Mutations in a minibinder against a bacterial TfoX/Sxy family protein

Target sequence: MPTKTKTRAMPSFPKPSAELIALFEKTVAPLPGTTPRKMFGCPCSFVNGNMFAGVFADSLFLRLPVDERLAFAKFGARPFEPLPGRVMREYVVVPPGTLKAKARLNAWIEKSFAYAAALPPKVKKPARKKSE

Starting binder sequence: NEEEELEKKLDKLLEKIYKLAFDIRMRRFEEEIEDEEDAKVEFEKFMKKVYKKVEKAKNPKEAVKIAREILKVLEEAQ

Here is the predicted structure of the unmutated complex.
């Protein structure tokens, strides 16, 4: 007698709060020379083809060089890991204390922007369809 | 029991598939190979197909077999 498998709901990513999206729109999005994009439906920003900041789930993340990431870690910044075991190289999550401290937040965002603006420009590659 | 063990194995396989499918799409997005709308839509479309295939399986044993085959294909596509 055949036995059915259990019904399962597909997991989904937590949706960022309207407050976090608004913060991103006030602090990151206005930076000159940036291009807005969406990463899995969440806002992020590019400069010269290099991503430097965005929102994913409940996190605001920033791209920073290693010495700045080490310095930021002293304030509680942790590696950006959108899924367990998938650390995004060079990115950290802005800790809650910094999110509440607008002057400090803006300083870290400016460091992230400056870092990415100095990286070699990227040109968007043509899309290719892959069999999967 | 045997059936419950298979359901647990299926959950683990589905988790691995989800993580690997996400990682493939995230890498392509970060490298600007794939547009952000395409990455999200294609990831969700793929995962919906995976869940439908597993749900339509005759029994848990067949569901595990299907999930293993899908995971193997994804591992080769990395």
């Amino acid at each position: 007698m055949p036995t059915k498998t259990k019904t399962r709901a597909m997991p989904s990513f937590p949706k960022p709060s309207a407050e976090l999206i608004a913060l991103f729109e006030k602090t990151v999005a206005p930076l000159p020379g940036t291009t807005p994009r969406k990463m899995f439906g969440c806002p992020c920003s590019f400069v010269n083809g290099n991503m430097f900041a965005g929102v994913f789930a409940d996190s605001l993340f920033l791209r920073l060089p290693v010495d700045e990431r080490l310095a930021f870690a002293k304030f509680g910044a942790r590696p950006f890991e959108p899924l367990p075991g998938r650390v995004m190289r060079e990115y950290v999550v802005v800790p809650p204390g910094t999110l509440k401290a607008k002057a400090r937040l803006n300083a870290w965002i400016e460091k992230s922007f400056a870092y990415a603006a100095a990286l070699p420009p990227k040109v968007k590659k043509p899309a290719r369809k892959k069999s999967e | 029991n045997e059936e419950e063990e298979l359901e647990k194995k299926l959950d683990k396989l589905l988790e691995k598939i989800y993580k690997l499918a996400f990682d493939i799409r995230m890498r392509r997005f970060e490298e600007e190979i794939e547009d952000e709308e395409d990455a999200k839509v294609e990831f969700e479309k793929f995962m919906k197909k995976v869940y439908k295939k597993v749900e339509k399986a005759k029994n848990p044993k067949e569901a595990v077999k299907i999930a293993r085959e899908i995971l193997k294909v994804l591992e080769e596509a990395q």

The binder, with 78 residues and three helices, initially met two regions of the target. One was the N-terminal stretch from Thr3 to Phe13, including the positively charged Lys6 and Arg8. The other was a largely hydrophobic surface of strands and loops around Met39, Phe40, Phe46, Leu83 and Met88. Structures and outcomes alike came from computation, not from an assay. Each design was compared with the parent sequence, meaning the best one up to that point.

The first design, Leu10→Phe + Val54→Ser, neither raised nor lowered predicted affinity. Phe10 lay against target Arg8 as leucine had, while Ser54 gave up a backbone hydrogen bond to target Thr5. Binder Glu7 also lost its hydrogen bonds to the target backbone. The parent sequence stayed.

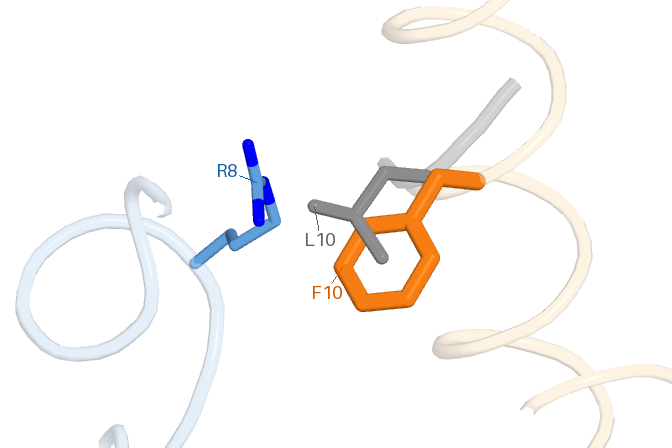
Leu10→Phe beside target Arg8, with the old side chain gray, the new one orange and target residues blue. Throughout, dashed lines are the polar contacts of just the one model drawn; the text counts only contacts that most of the models share.

Predicted affinity for Glu3→Ser + Glu7→Val + Met47→Tyr went down, and the complex could not be modelled reliably. Glu7 had formed a salt bridge with target Arg8 and hydrogen-bonded to the Lys6 backbone. Valine's side chain can do neither, a plausible cause, though Glu3 and Met47 had also touched the target, at Thr3 and Met10.

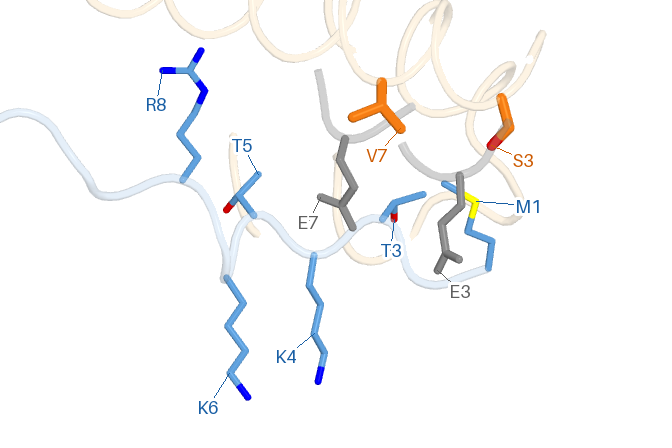
Glu7→Val and Glu3→Ser near target Thr3, Lys6 and Arg8.

Tyr18→Arg + Asp23→Gly + Glu55→Asn was a predicted gain for binding and became the parent sequence. Arg18 kept tyrosine's contacts with target Pro11 and Phe13 but left Leu83, and Gly23 surrendered a salt bridge to target Arg86. Asn55, unlike the glancing glutamate, rested on target Thr7 and hydrogen-bonded to the Arg8 backbone. That bond may have outweighed the losses.

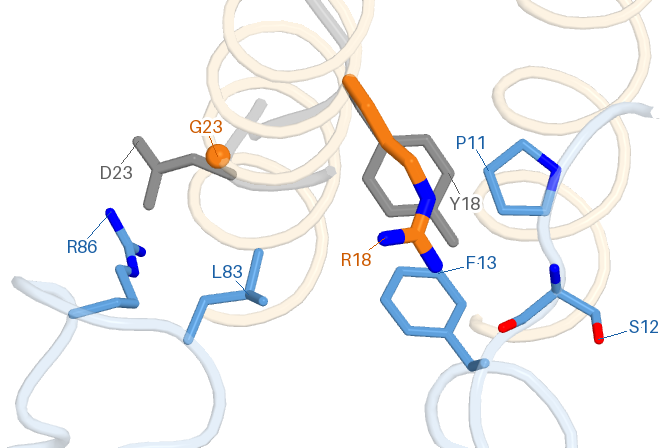
Tyr18→Arg and Asp23→Gly with target Pro11, Phe13, Leu83 and Arg86.

The Phe43→Met + Met47→Leu + Asn59→Lys design was expected to bind less strongly than the parent sequence. Met43 still met target Phe13 and Phe40, Leu47 still met Met10, and position 59 stayed peripheral. However, binder Arg18 slipped off target Phe13 and Tyr51 off Pro11, suggesting that the aromatic ring at 43 had supported neighbouring packing.

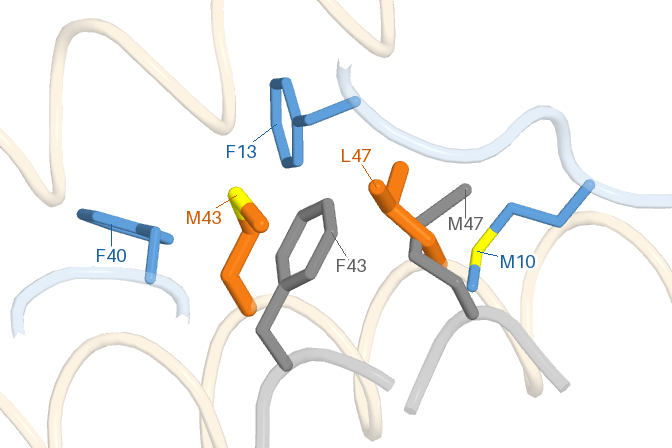
Phe43→Met and Met47→Leu against target Met10, Phe13 and Phe40.

With Arg25→Pro + Tyr51→Phe, computed affinity was lowered and the binder's placement became uncertain. Arg25 had contacted target Phe40 and paired with Glu132, while Tyr51 had lain along target residues Arg8 to Pro11. Proline may have disrupted the first helix, so the loss could not be pinned on the missing tyrosine hydroxyl.

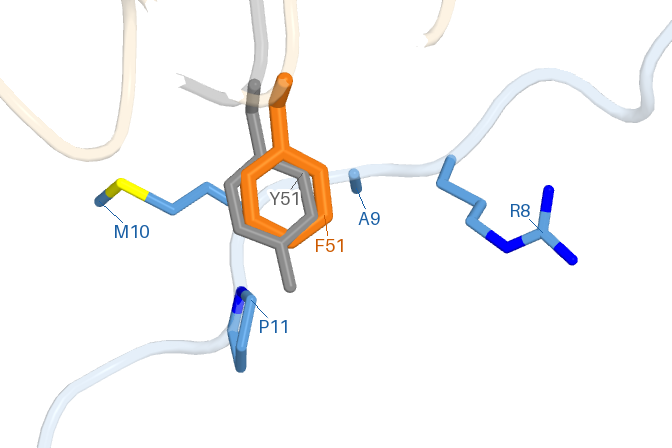
Tyr51→Phe alongside target Arg8, Ala9, Met10 and Pro11.

Modelled affinity for Glu7→Trp + Glu30→Ala + Glu36→Val fell, and the binder shifted on the target. Trp7 leaned on target Lys6 and Arg8 without glutamate's polar bonds. Ala30 lost a salt bridge to target Arg86, and Val36 lost one to Arg37. New packing elsewhere apparently did not compensate.

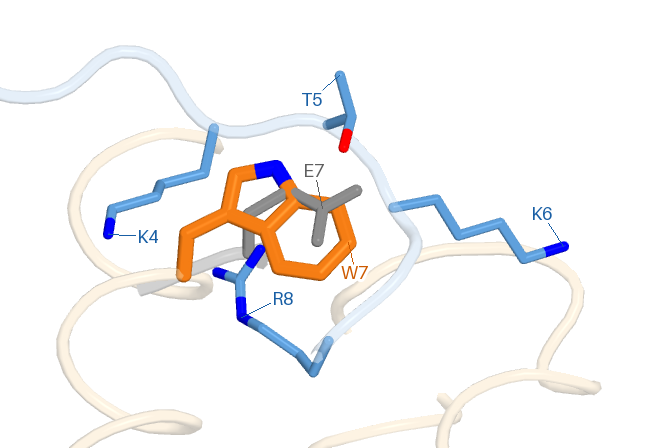
Glu7→Trp with target Lys4, Thr5, Lys6 and Arg8.

Phe29→Thr + Tyr51→His was a large predicted loss, leaving no dependable model of the complex. Phe29 had sat among target Arg37, Met39, Phe46 and Met51, a surface that threonine is probably too small to cover. Histidine also put a smaller, more polar ring where Tyr51 had met target Met10 and Pro11.

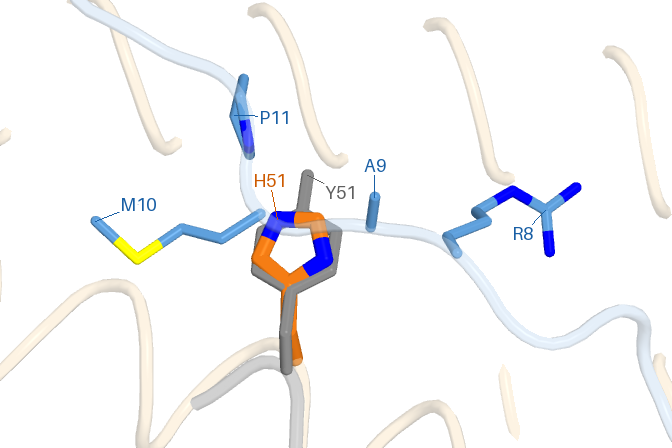
Tyr51→His next to target residues Arg8 to Pro11.

The Glu7→Met + Glu36→Leu design was predicted to bind more weakly, with its position on the target unresolved. Both mutations replaced a carboxylate with a hydrophobic side chain, removing the partners of target Arg8 and Arg37 respectively. Either lost pairing could have mattered.

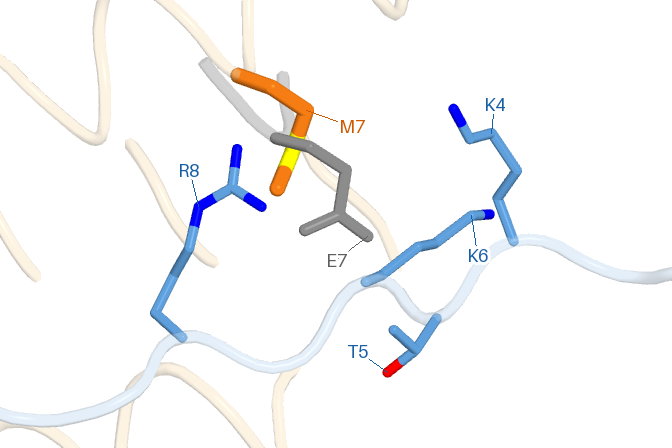
Glu7→Met near target Thr5, Lys6 and Arg8.

Relative to the parent sequence, Leu10→Phe + Phe29→Arg lowered expected affinity and gave no trustworthy binding arrangement. Phe10 had been tolerated earlier, so suspicion fell on Arg29, which would bring a charge to target Met39 and Phe46, next to the like-charged Arg37.

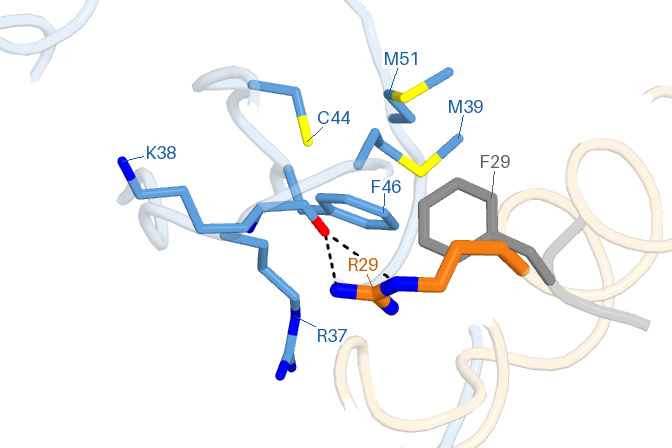
Phe29→Arg among target Arg37, Met39, Phe46 and Met51.

Predicted affinity for Met26→Asp + Glu30→Tyr dropped sharply, and the model could not place the binder with confidence. Met26 had nestled against target Met39, Phe40 and Met88, where burying a carboxylate would probably be costly. Tyr30 also removed the charge that had paired with target Arg86.

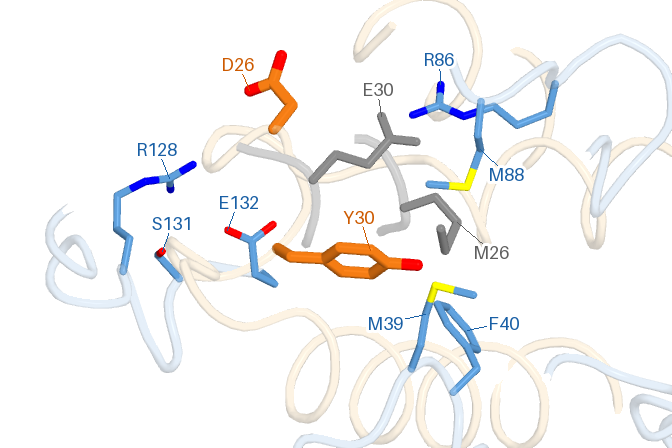
Glu30→Tyr and Met26→Asp, laid onto the earlier design's pose, near target Met39, Phe40, Arg86 and Met88.

Arg18→Ile + Lys58→Glu made little difference to predicted binding and was not kept. Ile18 held target Pro11 but lost Phe13, while binder Glu30 gained a hydrogen bond to target Tyr91. Position 58 only grazed the target's N-terminus with either charge, which may explain its tolerance.

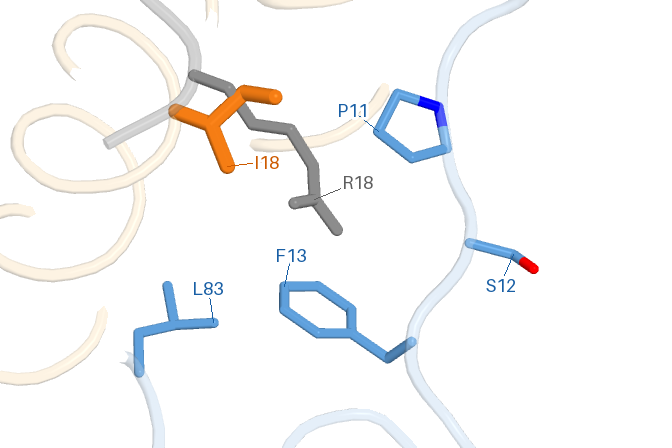
Arg18→Ile with target Pro11, Ser12, Phe13 and Leu83.

The Glu7→Tyr + Pro60→Arg design was computed to bind less strongly, and its docking was uncertain. Tyrosine could not supply the salt bridge to target Arg8. Arg60 replaced a proline that had rested on target Thr5, adding positive charge near an already basic segment.

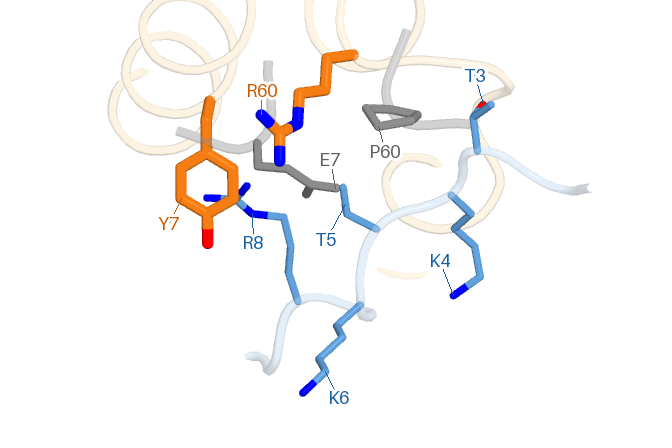
Glu7→Tyr and Pro60→Arg beside target Thr5, Lys6 and Arg8.

Asp11→Glu + Glu30→Val + Lys58→Gln reduced predicted affinity. Glu11 kept aspartate's charge but not its salt bridge to target Arg8, and binder Glu7 lost its bonds to the target backbone. Val30 traded the pairing with target Arg86 for contact with Met51, while Gln58 remained marginal. The lost polar contacts seemed the likeliest cause.

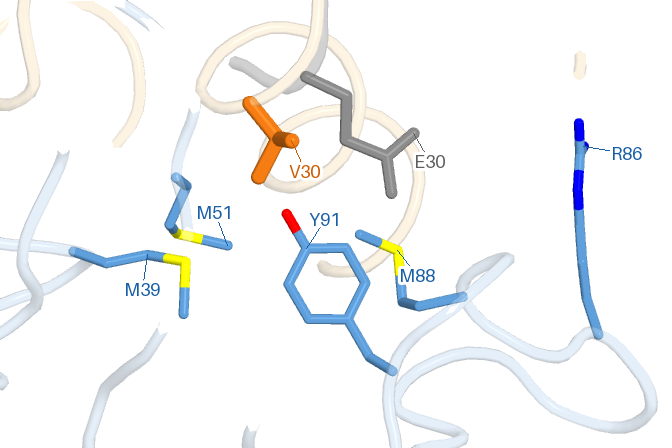
Glu30→Val with target Met51, Arg86, Met88 and Tyr91.

Expected affinity for Lys19→Ala + Lys48→Tyr went up, and both mutations entered the parent sequence. Ala19 only brushed the target's Leu83 loop, and Tyr48 touched target Met10 less than lysine had, so direct contacts did not explain the gain. Removing two positive charges facing a basic target may have helped.

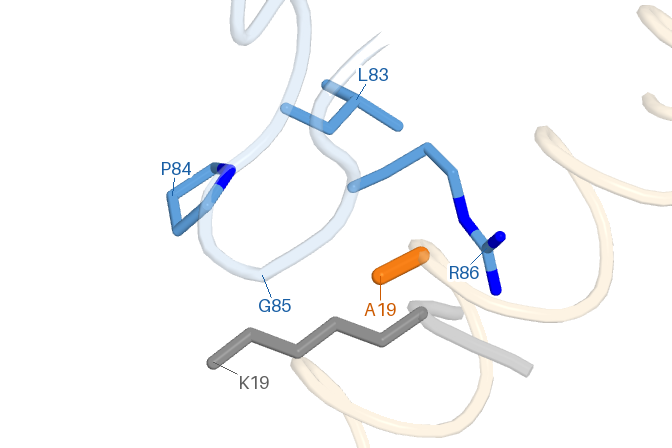
Lys19→Ala near target Leu83, Pro84, Gly85 and Arg86.

Lys40→Glu + Glu42→Asp was neutral for modelled binding, and the parent sequence stood. Glu40 stayed against target Phe40 and added a hydrogen bond to the Gly41 backbone, while Asp42 only skimmed the target's C-terminal tail. Binder Glu32 swapped its salt bridge from target Arg37 to Arg128.

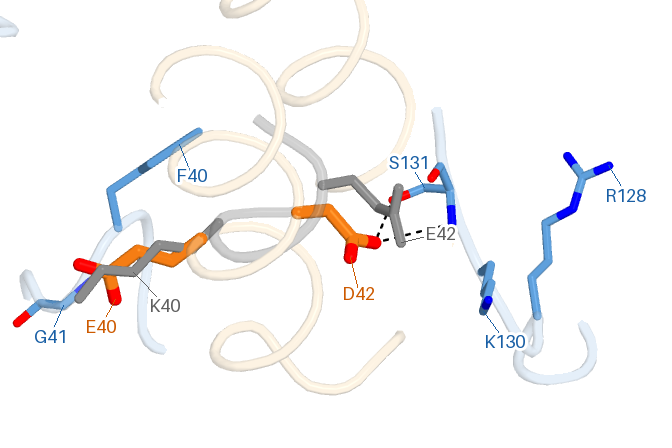
Lys40→Glu and Glu42→Asp with target Phe40, Gly41, Arg128 and Lys130.

The Glu3→Gln + Met26→Phe design was predicted to bind more strongly and became the parent sequence. Gln3 lost a hydrogen bond to target Thr3. Phe26 left target Phe40 but kept Met39 and Met88 and reached Met51, Phe80 and Tyr91. Fuller occupation of this hydrophobic pocket was the likelier source of the gain.

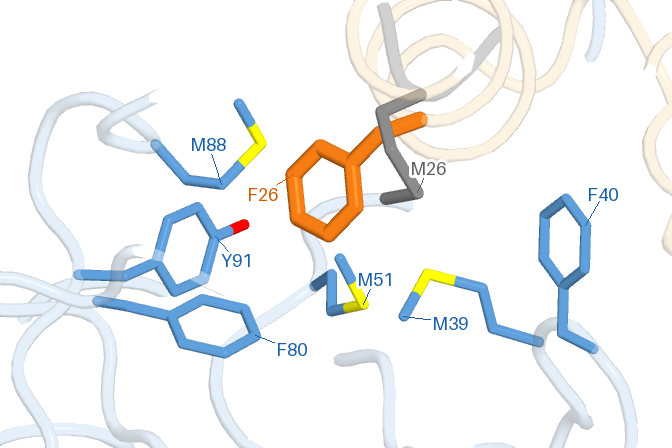
Met26→Phe among target Met39, Phe40, Met51, Phe80, Met88 and Tyr91.

Glu32→Arg + Glu36→Gly raised computed affinity, and both were carried forward. Arg32 turned the salt bridge with target Arg37 into a like-charge approach, yet kept its packing on Phe46 and Gly49 and hydrogen-bonded to the backbone at Lys122 and Lys125. Gly36 largely withdrew from target Lys38, and binder Glu31 paired with target Lys125. Engaging this C-terminal segment may have outweighed the repulsion.

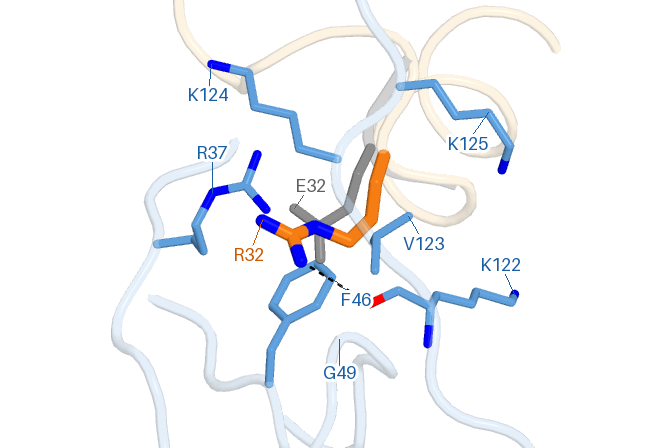
Glu32→Arg with target Arg37, Phe46, Gly49 and Lys122 to Lys125.

Predicted affinity for Lys40→Glu + Gln78→Glu stayed about the same, and neither mutation was kept. Position 40 again lay on target Phe40 regardless of charge. Glu78 converted a hydrogen bond with target Arg86 into a salt bridge, perhaps worth little at a flexible chain end.

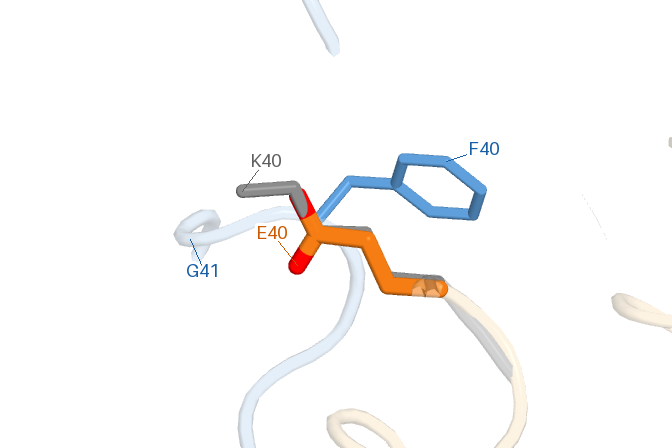
Lys40→Glu beside target Phe40 and Gly41.

The best design carried Glu3→Gln + Tyr18→Arg + Lys19→Ala + Asp23→Gly + Met26→Phe + Glu32→Arg + Glu36→Gly + Lys48→Tyr + Glu55→Asn. It was predicted to bind far better than the start, with a confidently modelled interface.

Final binder sequence: NEQEELEKKLDKLLEKIRALAFGIRFRRFEERIEDGEDAKVEFEKFMYKVYKKVNKAKNPKEAVKIAREILKVLEEAQ

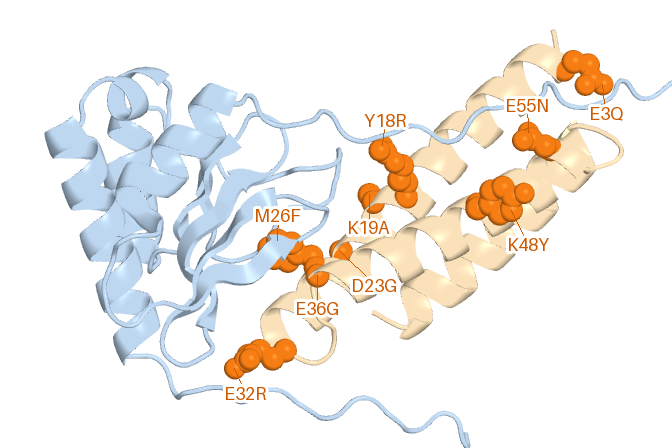
The final complex, with the target pale blue, the binder pale orange and side chains differing from the start as orange spheres.

Because mutations came in groups, each positional preference remained an inference. The predictions favored an aromatic core on the binder: Phe26 in the pocket of target Met39, Met51, Phe80, Met88 and Tyr91, Phe29 by target Phe46, and Phe43 against target Phe13 and Phe40. Phe22 shared that last surface but was never varied. Along the target's N-terminal stretch, they favored binder Glu7 and Asp11 paired with Arg8, Tyr51 over Met10 and Pro11, and Asn55 bonded to the backbone. At the rim they favored Glu30, finally bonded to target Tyr91, and Arg32 reaching the backbone of target Lys122, with Gly36 nearby. Binder positions 10, 18, 40 and 58 appeared tolerant. The changes to avoid, on these predictions, were small polar or charged residues at 26 and 29, nonpolar or aromatic replacements for Glu7 and Glu30, and proline within the first helix.